# Editing a minibinder against the transcriptional activator NphR

Target, NphR from Pseudomonadota: MNEPGFRIRRLSGLGVEIVEADSDRSFARHIHEQFGIGQILQGAQRSASGRGQVQAQAGDLISLNPGEVHDGAPLGGNARRWRMLYFEPERIAQAFADMASDGGPTPSELAYPVLRKRQASHAFAALYRAIAQPGMPAAQLAGEQTLPVLLAHLLEQRPGKPLAAGNGASRAKALIDDDPMAPLTLALLAEQAQLSRFQLVRAFSRLTGLTPHAYLLQRRLLKARQLVAAGLPLAEAAATAGFADQSHMSRHFVRCFGFTPGLYARPGR

Starting binder: SDAEVQEAIDKTKALIDEIRSLIDGNSDDSQEMKDAKEFFRELGKRYQFYSEQKDPAQLDQVYDDLKTLKEEFKEMFL

Folding the sequences together gives this model.
Amino acid sequence: MNEPGFRIRRLSGLGVEIVEADSDRSFARHIHEQFGIGQILQGAQRSASGRGQVQAQAGDLISLNPGEVHDGAPLGGNARRWRMLYFEPERIAQAFADMASDGGPTPSELAYPVLRKRQASHAFAALYRAIAQPGMPAAQLAGEQTLPVLLAHLLEQRPGKPLAAGNGASRAKALIDDDPMAPLTLALLAEQAQLSRFQLVRAFSRLTGLTPHAYLLQRRLLKARQLVAAGLPLAEAAATAGFADQSHMSRHFVRCFGFTPGLYARPGR
Amino acid sequence: SDAEVQEAIDKTKALIDEIRSLIDGNSDDSQEMKDAKEFFRELGKRYQFYSEQKDPAQLDQVYDDLKTLKEEFKEMFL
């Protein structure tokens, strides 16, 4: 049996990845590099992120921002079915730039981790169909016109939460983001942040939702995901991304994404 | 599976008990020790919640964080 309940299509020319899922699996706290917009088709889900703890049911839209730590679990003990569009940040940044008014601020984030709004669901369905059939010129034009409509529903201008003062945790995060393959220890990160180790752990967890070590593993996992998508053999991808071996990478991959690196290497035919 | 969940619960509990013993056996009252104790308490709350939810993915993540806490605690205080 293939990876039951998951189907993946990468449309690299469009800067988008499609994931369709039907699963009772819970996902640990993890990140994506892309913007994610999806729809619950059946069942219900709980999730938590920096934008709150929420529940989504059939008909609801869900969203994720790049680098946003989040999780997900079924509600009621039953599987849920959903579909996701993952957009490369550049594509969404271009759409945000096109939506900005003269002299007005450019949007940068999706505001609603869950949105129940009929017009938004219709826009998502239209965009999904357009992206799923990219060889048709009329479908491509419809997709280009629909994305801004969908994004407008998911935007709201709100002041950000006050940032953490002193921000040594941001410095540690930047070091990890700059080179997640470097031999970074908690002691080194704490020294660079000018915090004690457990001060750093707590401040970093407040900033990101993960410990520094867990965040480092996430960045390495995202690197592994890129290498797998690029066609590297799984053992080589694991070694290059800094995992002990293929099994170590695969365990984290499944814990966070719900499917194996093998399925991700060979997306839908 | 129920067996996968129970294994995650049991191994995480064993690690929590081990770390508690290390902390209780140490009289350090520095700010670093207070921060370590607070992080340990936070992980304990996550353990209780995800044990009740029977969520092995989250329990495994709590276990990994506890291992890191144990290693750093030993390096700093032992």

The structures and binding outcomes described here were all predicted by computation, not measured.

## 1. L69Y + E75L

L69Y + E75L was predicted to weaken binding greatly relative to the starting design, the initial baseline. In binder helix 3, L69 had rested against target F198, and E75 had formed a salt bridge with target R197. Tyrosine added bulk and leucine removed a charge, but the variant could not be placed reliably, so the cause remained open.

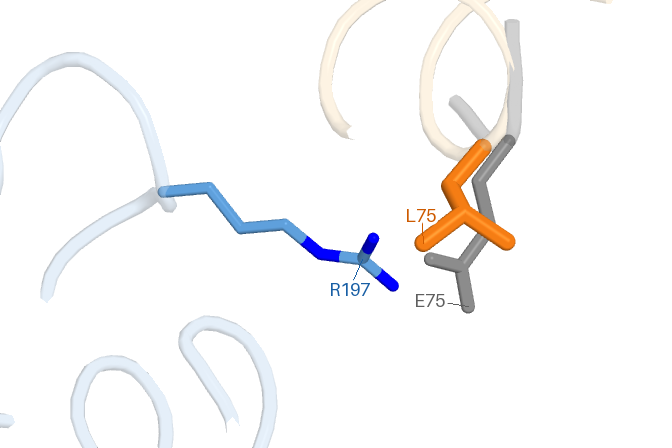
E75L near target R197, overlaid on the baseline pose, with the old side chain gray, the new one orange and the target blue. Each close-up shows one of several predicted models, with close polar atoms joined by dashes; the text counts only contacts that most of the models share.

## 2. E38Q + E72L

Weaker binding was predicted for E38Q + E72L. In binder helix 2, Q38 kept the contact with target R202. In helix 3, L72 lay against target L186, R197 and F198 but could not retain the salt bridge to R197. Binder F39 also lost touch with target F198, so the cost may have extended beyond the missing charge pair.

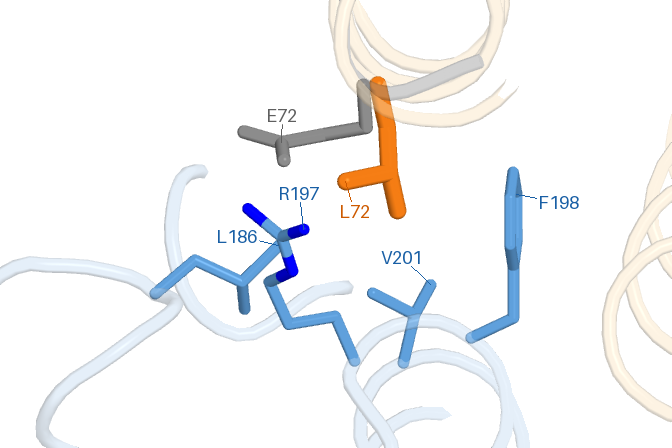
E72L with target L186, R197, F198 and V201.

## 3. E38R + D65Y

E38R + D65Y was predicted to weaken binding severely, and no dependable binding geometry emerged. Binder E38 had adjoined target R202, which an arginine could repel. Binder D65, in helix 3, had hydrogen-bonded to T211 in a target loop, where tyrosine may have been too large. Either edit could have been responsible.

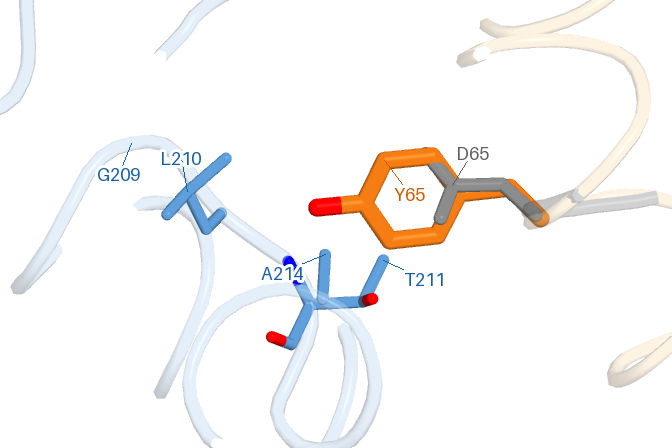
D65Y overlaid on the baseline pose, near target G209, L210, T211 and A214.

## 4. Q53S + D64Q

The prediction for Q53S + D64Q was a large weakening of binding. Binder Q53, in helix 2, had only grazed target R46, whereas binder D64, in helix 3, had formed a salt bridge with target R255. Glutamine removed that charge, but the variant's placement was too uncertain to tie the result to either edit.

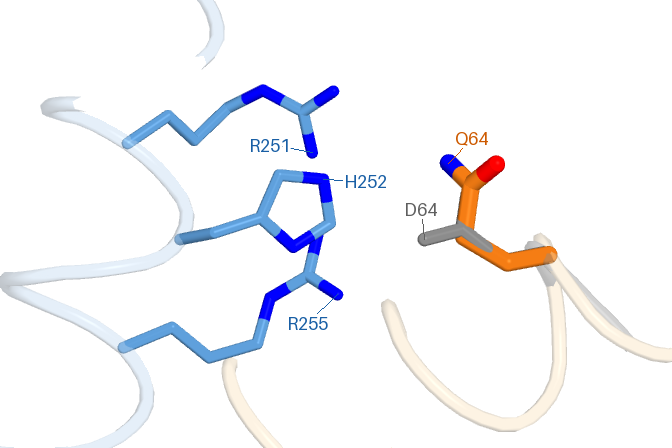
D64Q overlaid on the baseline pose, near target R251, H252 and R255.

## 5. Q53E + Q58N

Q53E + Q58N was predicted to strengthen binding and became the baseline. Binder E53 turned a marginal contact into a salt bridge with R46 on a target strand. In binder helix 3, the shorter N58 stayed against target A28 and exchanged a hydrogen bond to target D71 for one to the backbone of target R29. Neighbouring binder A57 gained a backbone hydrogen bond to target S26. Both charge pairing and a closer fit to this loop may have contributed.

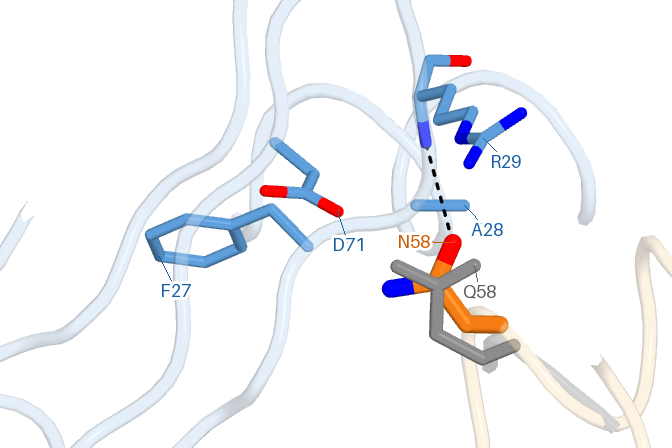
Q58N with target F27, A28, R29 and D71.

## 6. P56D + T68F

Predicted binding strengthened with P56D + T68F, and both edits were carried forward. Binder D56, like the proline before it, only brushed target S26. Further along helix 3, T68 had scarcely reached target H213, whereas F68 lay against both H213 and L186. The ring's added nonpolar contact was a plausible source of the gain, although it was not tested alone. Binder N58 also recovered the hydrogen bond to target D71.

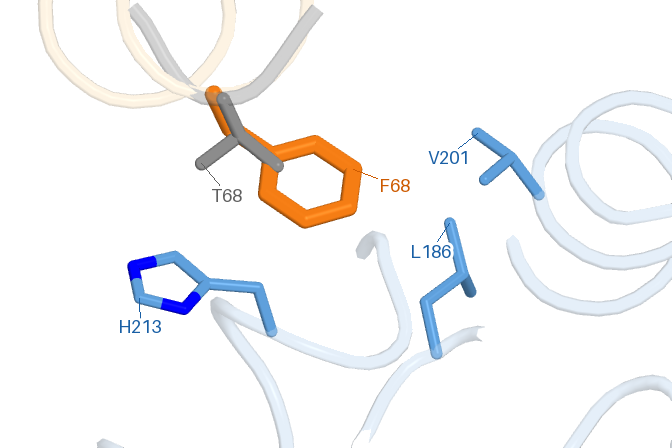
T68F with target L186, V201 and H213.

## 7. E42T + D60W

E42T + D60W was also predicted to strengthen binding, giving a new baseline. In binder helix 2, T42 gave up the salt bridge to target R202 and had no lasting partner. In helix 3, W60 lay against target R255, as the aspartate had, while binder D64 lost its salt bridge to that residue. An indole offers arginine a broad surface and possible cation–π attraction, which may have outweighed the lost charge pairs.

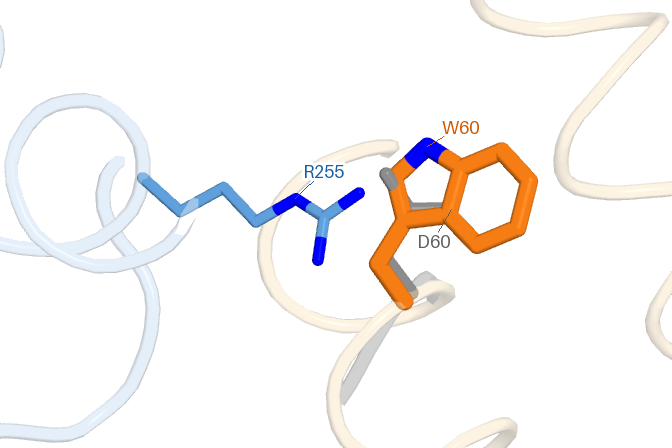
D60W with target R255.

## 8. A36S + E75D

A large weakening of binding was predicted for A36S + E75D, so the baseline stood. In binder helix 2, S36 still touched target F198 but brought a polar hydroxyl to a nonpolar contact. The shorter binder D75 lost the salt bridge to target R197, and binder M76 also parted from that arginine. A new salt bridge from binder E32 to target R197 apparently did not compensate.

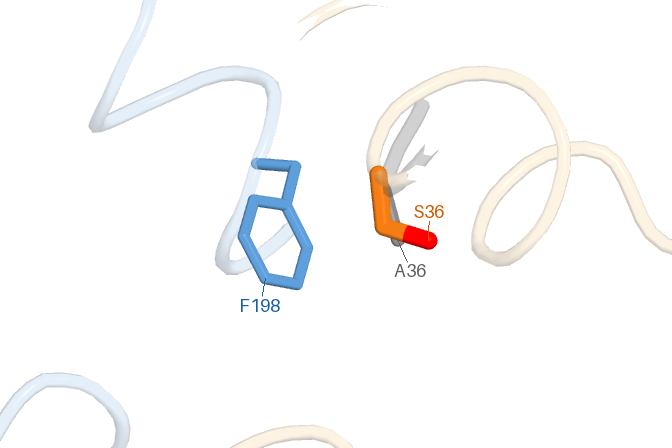
A36S with target F198.

## 9. D65E + E72W

D65E + E72W was predicted to weaken binding sharply. Binder E65 kept the hydrogen bond to target T211 and added others to H213 and the A214 backbone. Binder W72 covered target L186, R197 and F198, but the salt bridge to R197 disappeared, as did the contact between binder M76 and target F198. As in step 2, a hydrophobic residue at position 72 coincided with disturbed packing around F198, which may have outweighed the new hydrogen bonds.

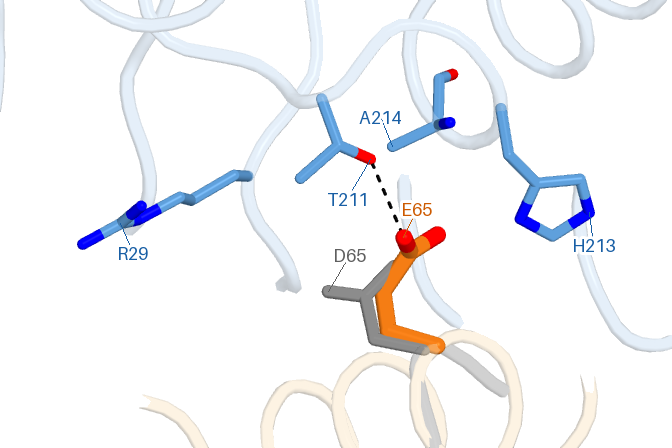
D65E with target R29, T211, H213 and A214.

## 10. A36Y + R46W

Binding was predicted to weaken greatly with A36Y + R46W. Binder Y36 remained against target F198. Also in helix 2, replacing binder R46 removed a positive charge near target R29, but the tryptophan made little contact. Binder F49 lost target R46, and binder D55 lost target S26. Together with step 8, this suggested that position 36 suited a small nonpolar side chain, although neither substitution was isolated.

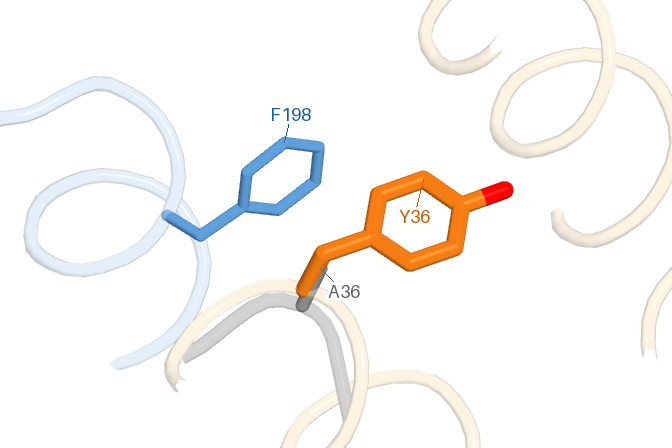
A36Y with target F198.

## 11. E4K + E32D

E4K + E32D left predicted binding essentially unchanged and was not retained. In binder helix 1, position 4 went from a glancing contact with target R25 to no stable contact. In helix 2, the shorter D32 lost the hydrogen bond to the backbone of target R197 and only skimmed S196 and F198. That bond appeared to be dispensable.

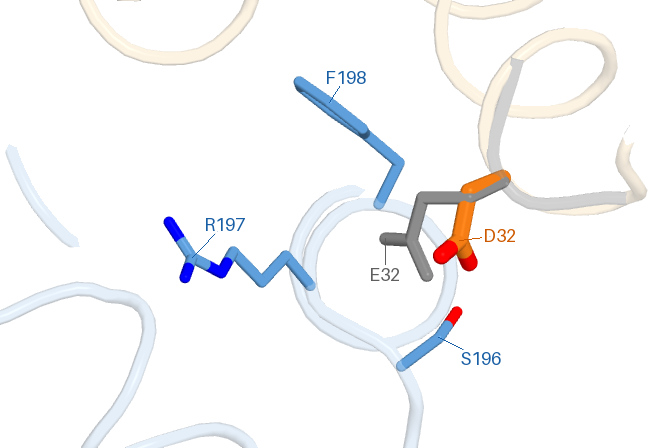
E32D with target S196, R197 and F198.

## 12. E53Q + N58H

No appreciable change in binding was predicted for E53Q + N58H, and the baseline was kept. Restoring binder Q53 removed the salt bridge to target R46. Binder H58 retained the contact with target A28 and the hydrogen bond to D71, though not the bond to the R29 backbone. Either the lost interactions mattered little, or the histidine's added contact with D71 offset them.

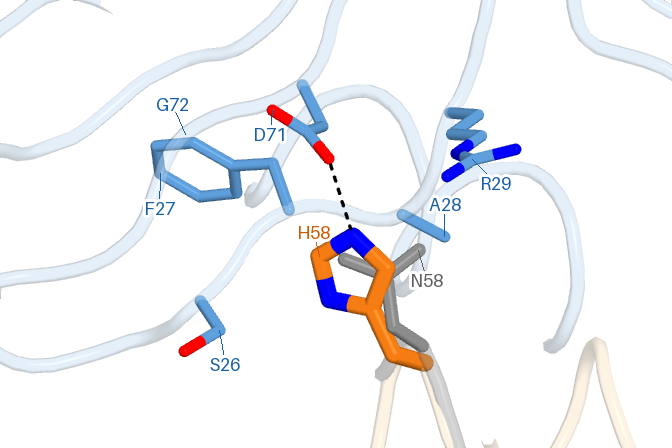
N58H with target S26, F27, A28, R29, D71 and G72.

## 13. I9K + F49Y

With I9K + F49Y, predicted binding stayed about level, and neither edit was adopted. Position 9 in binder helix 1 had no persistent contact with the target in either form. In helix 2, F49 had leaned against target R46, whereas Y49 only grazed target R46 and Q53. Close ring contact there seemed to contribute little.

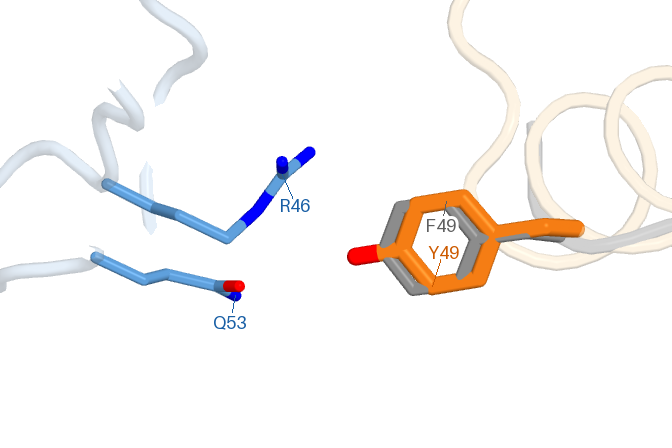
F49Y with target R46 and Q53.

## 14. A57S + W60D

A57S + W60D was predicted to weaken binding. Binder A57 had nestled against target loop residues S26, F27 and A28. Serine instead hydrogen-bonded to target R25 and the S26 backbone, while binder N58 lost its hydrogen bonds. Restoring binder D60 left little contact with target R255, although binder D64 regained its salt bridge there. At both sites, polar interactions appeared to be a poor exchange for close packing.

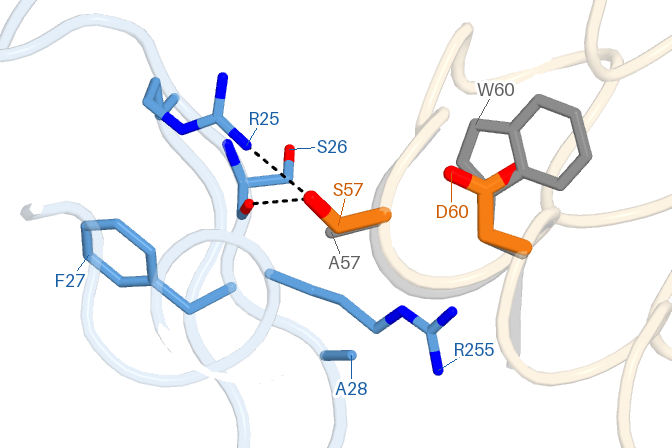
A57S + W60D with target R25, S26, F27, A28 and R255.

## 15. D35W + D64E

Much weaker binding was predicted for D35W + D64E. Both binder residues went from marginal to closer contact, W35 in helix 2 with target F198 and Q199, and E64 with target H252. Elsewhere, binder A57 lost target S26, and binder N58 lost its bond to target D71. The larger side chains may have shifted the binder, but the contacts did not clearly explain so large an effect.

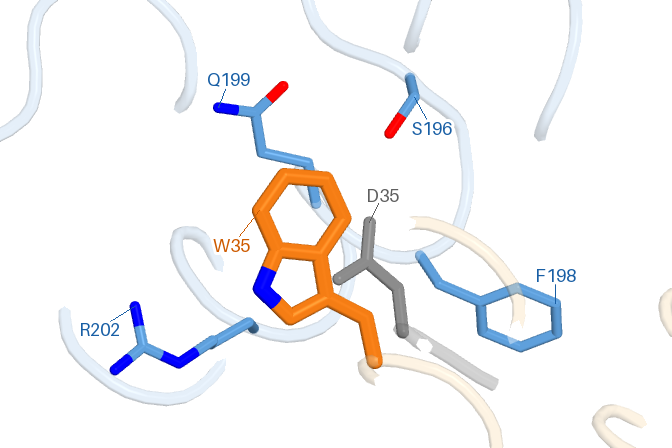
D35W with target S196, F198, Q199 and R202.

## 16. E4P + Q61E

E4P + Q61E was predicted to weaken binding. Binder Q61, in helix 3, had touched target A28 and hydrogen-bonded to the R29 backbone. E61 formed a salt bridge with R29 instead, and binder A57 and N58 again lost contacts with the target loops. Unlike glutamine, a carboxylate cannot donate a hydrogen bond, which may have impaired the fit. Binder P4 had no stable target contact but could have disturbed helix 1.

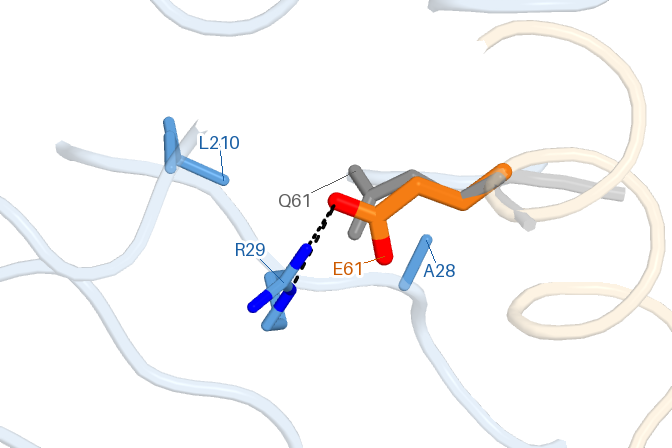
Q61E with target A28, R29 and L210.

## 17. F39R + E72I

For F39R + E72I, the prediction was a severe weakening of binding, with no trustworthy placement of the binder. Binder F39, in helix 2, had rested against target F198, V201 and T211, a largely nonpolar patch ill suited to a charge. Isoleucine at binder position 72 removed the acidic partner of target R197. Either mismatch could have accounted for the result.

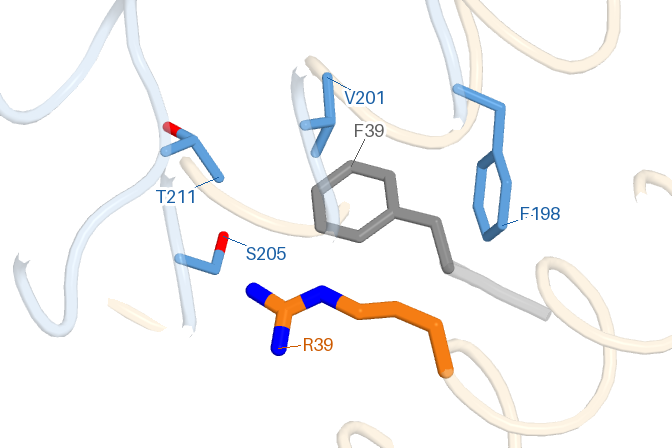
F39R overlaid on the baseline pose, near target F198, V201, S205 and T211.

## Final design and what the predictions favored

The best design was the baseline from step 7, carrying E42T + Q53E + P56D + Q58N + D60W + T68F. It had a confidently modelled interface and was predicted to bind much more strongly than the starting design.

Final binder: SDAEVQEAIDKTKALIDEIRSLIDGNSDDSQEMKDAKEFFRTLGKRYQFYSEEKDDANLWQVYDDLKFLKEEFKEMFL

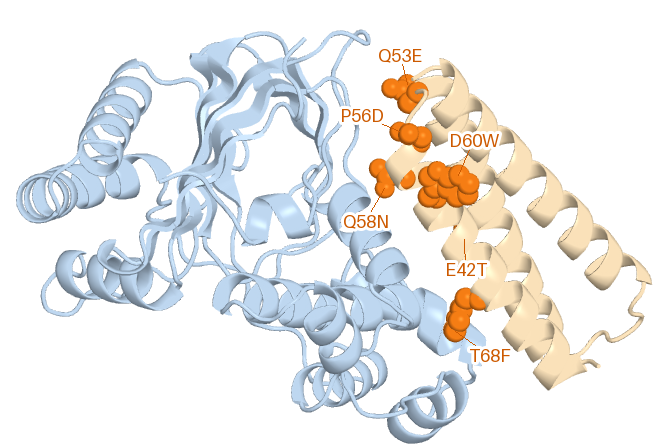
The final complex, with the target pale blue, the binder pale orange and side chains that differ from the start as orange spheres.

Because edits came in pairs, the preferences at individual positions remained inferences. Around target F198, the predictions favored nonpolar packing from binder F39, L69 and M76, with a small alanine at position 36. Beside this patch, they favored glutamates at binder positions 72 and 75 to pair with target R197, and a short acidic residue at 65 to hydrogen-bond with target T211. Aromatic rings suited binder position 68, against target L186 and H213, and position 60, against target R255.

At the target loop from S26 to R29, the favored arrangement was a compact binder A57, a hydrogen-bonding asparagine or histidine at 58, and a neutral amide at 61. The contacts of binder E32, F49 and E53 appeared more negotiable.

The predictions disfavored variants that placed hydrophobic residues at binder position 72, shortened or neutralized E75, put a charge at 39, or introduced bulky rings at 35, 36 or 65. Additional hydrogen bonds or salt bridges did not improve predicted binding when the existing fit around target F198 or the S26 to R29 loop was disturbed.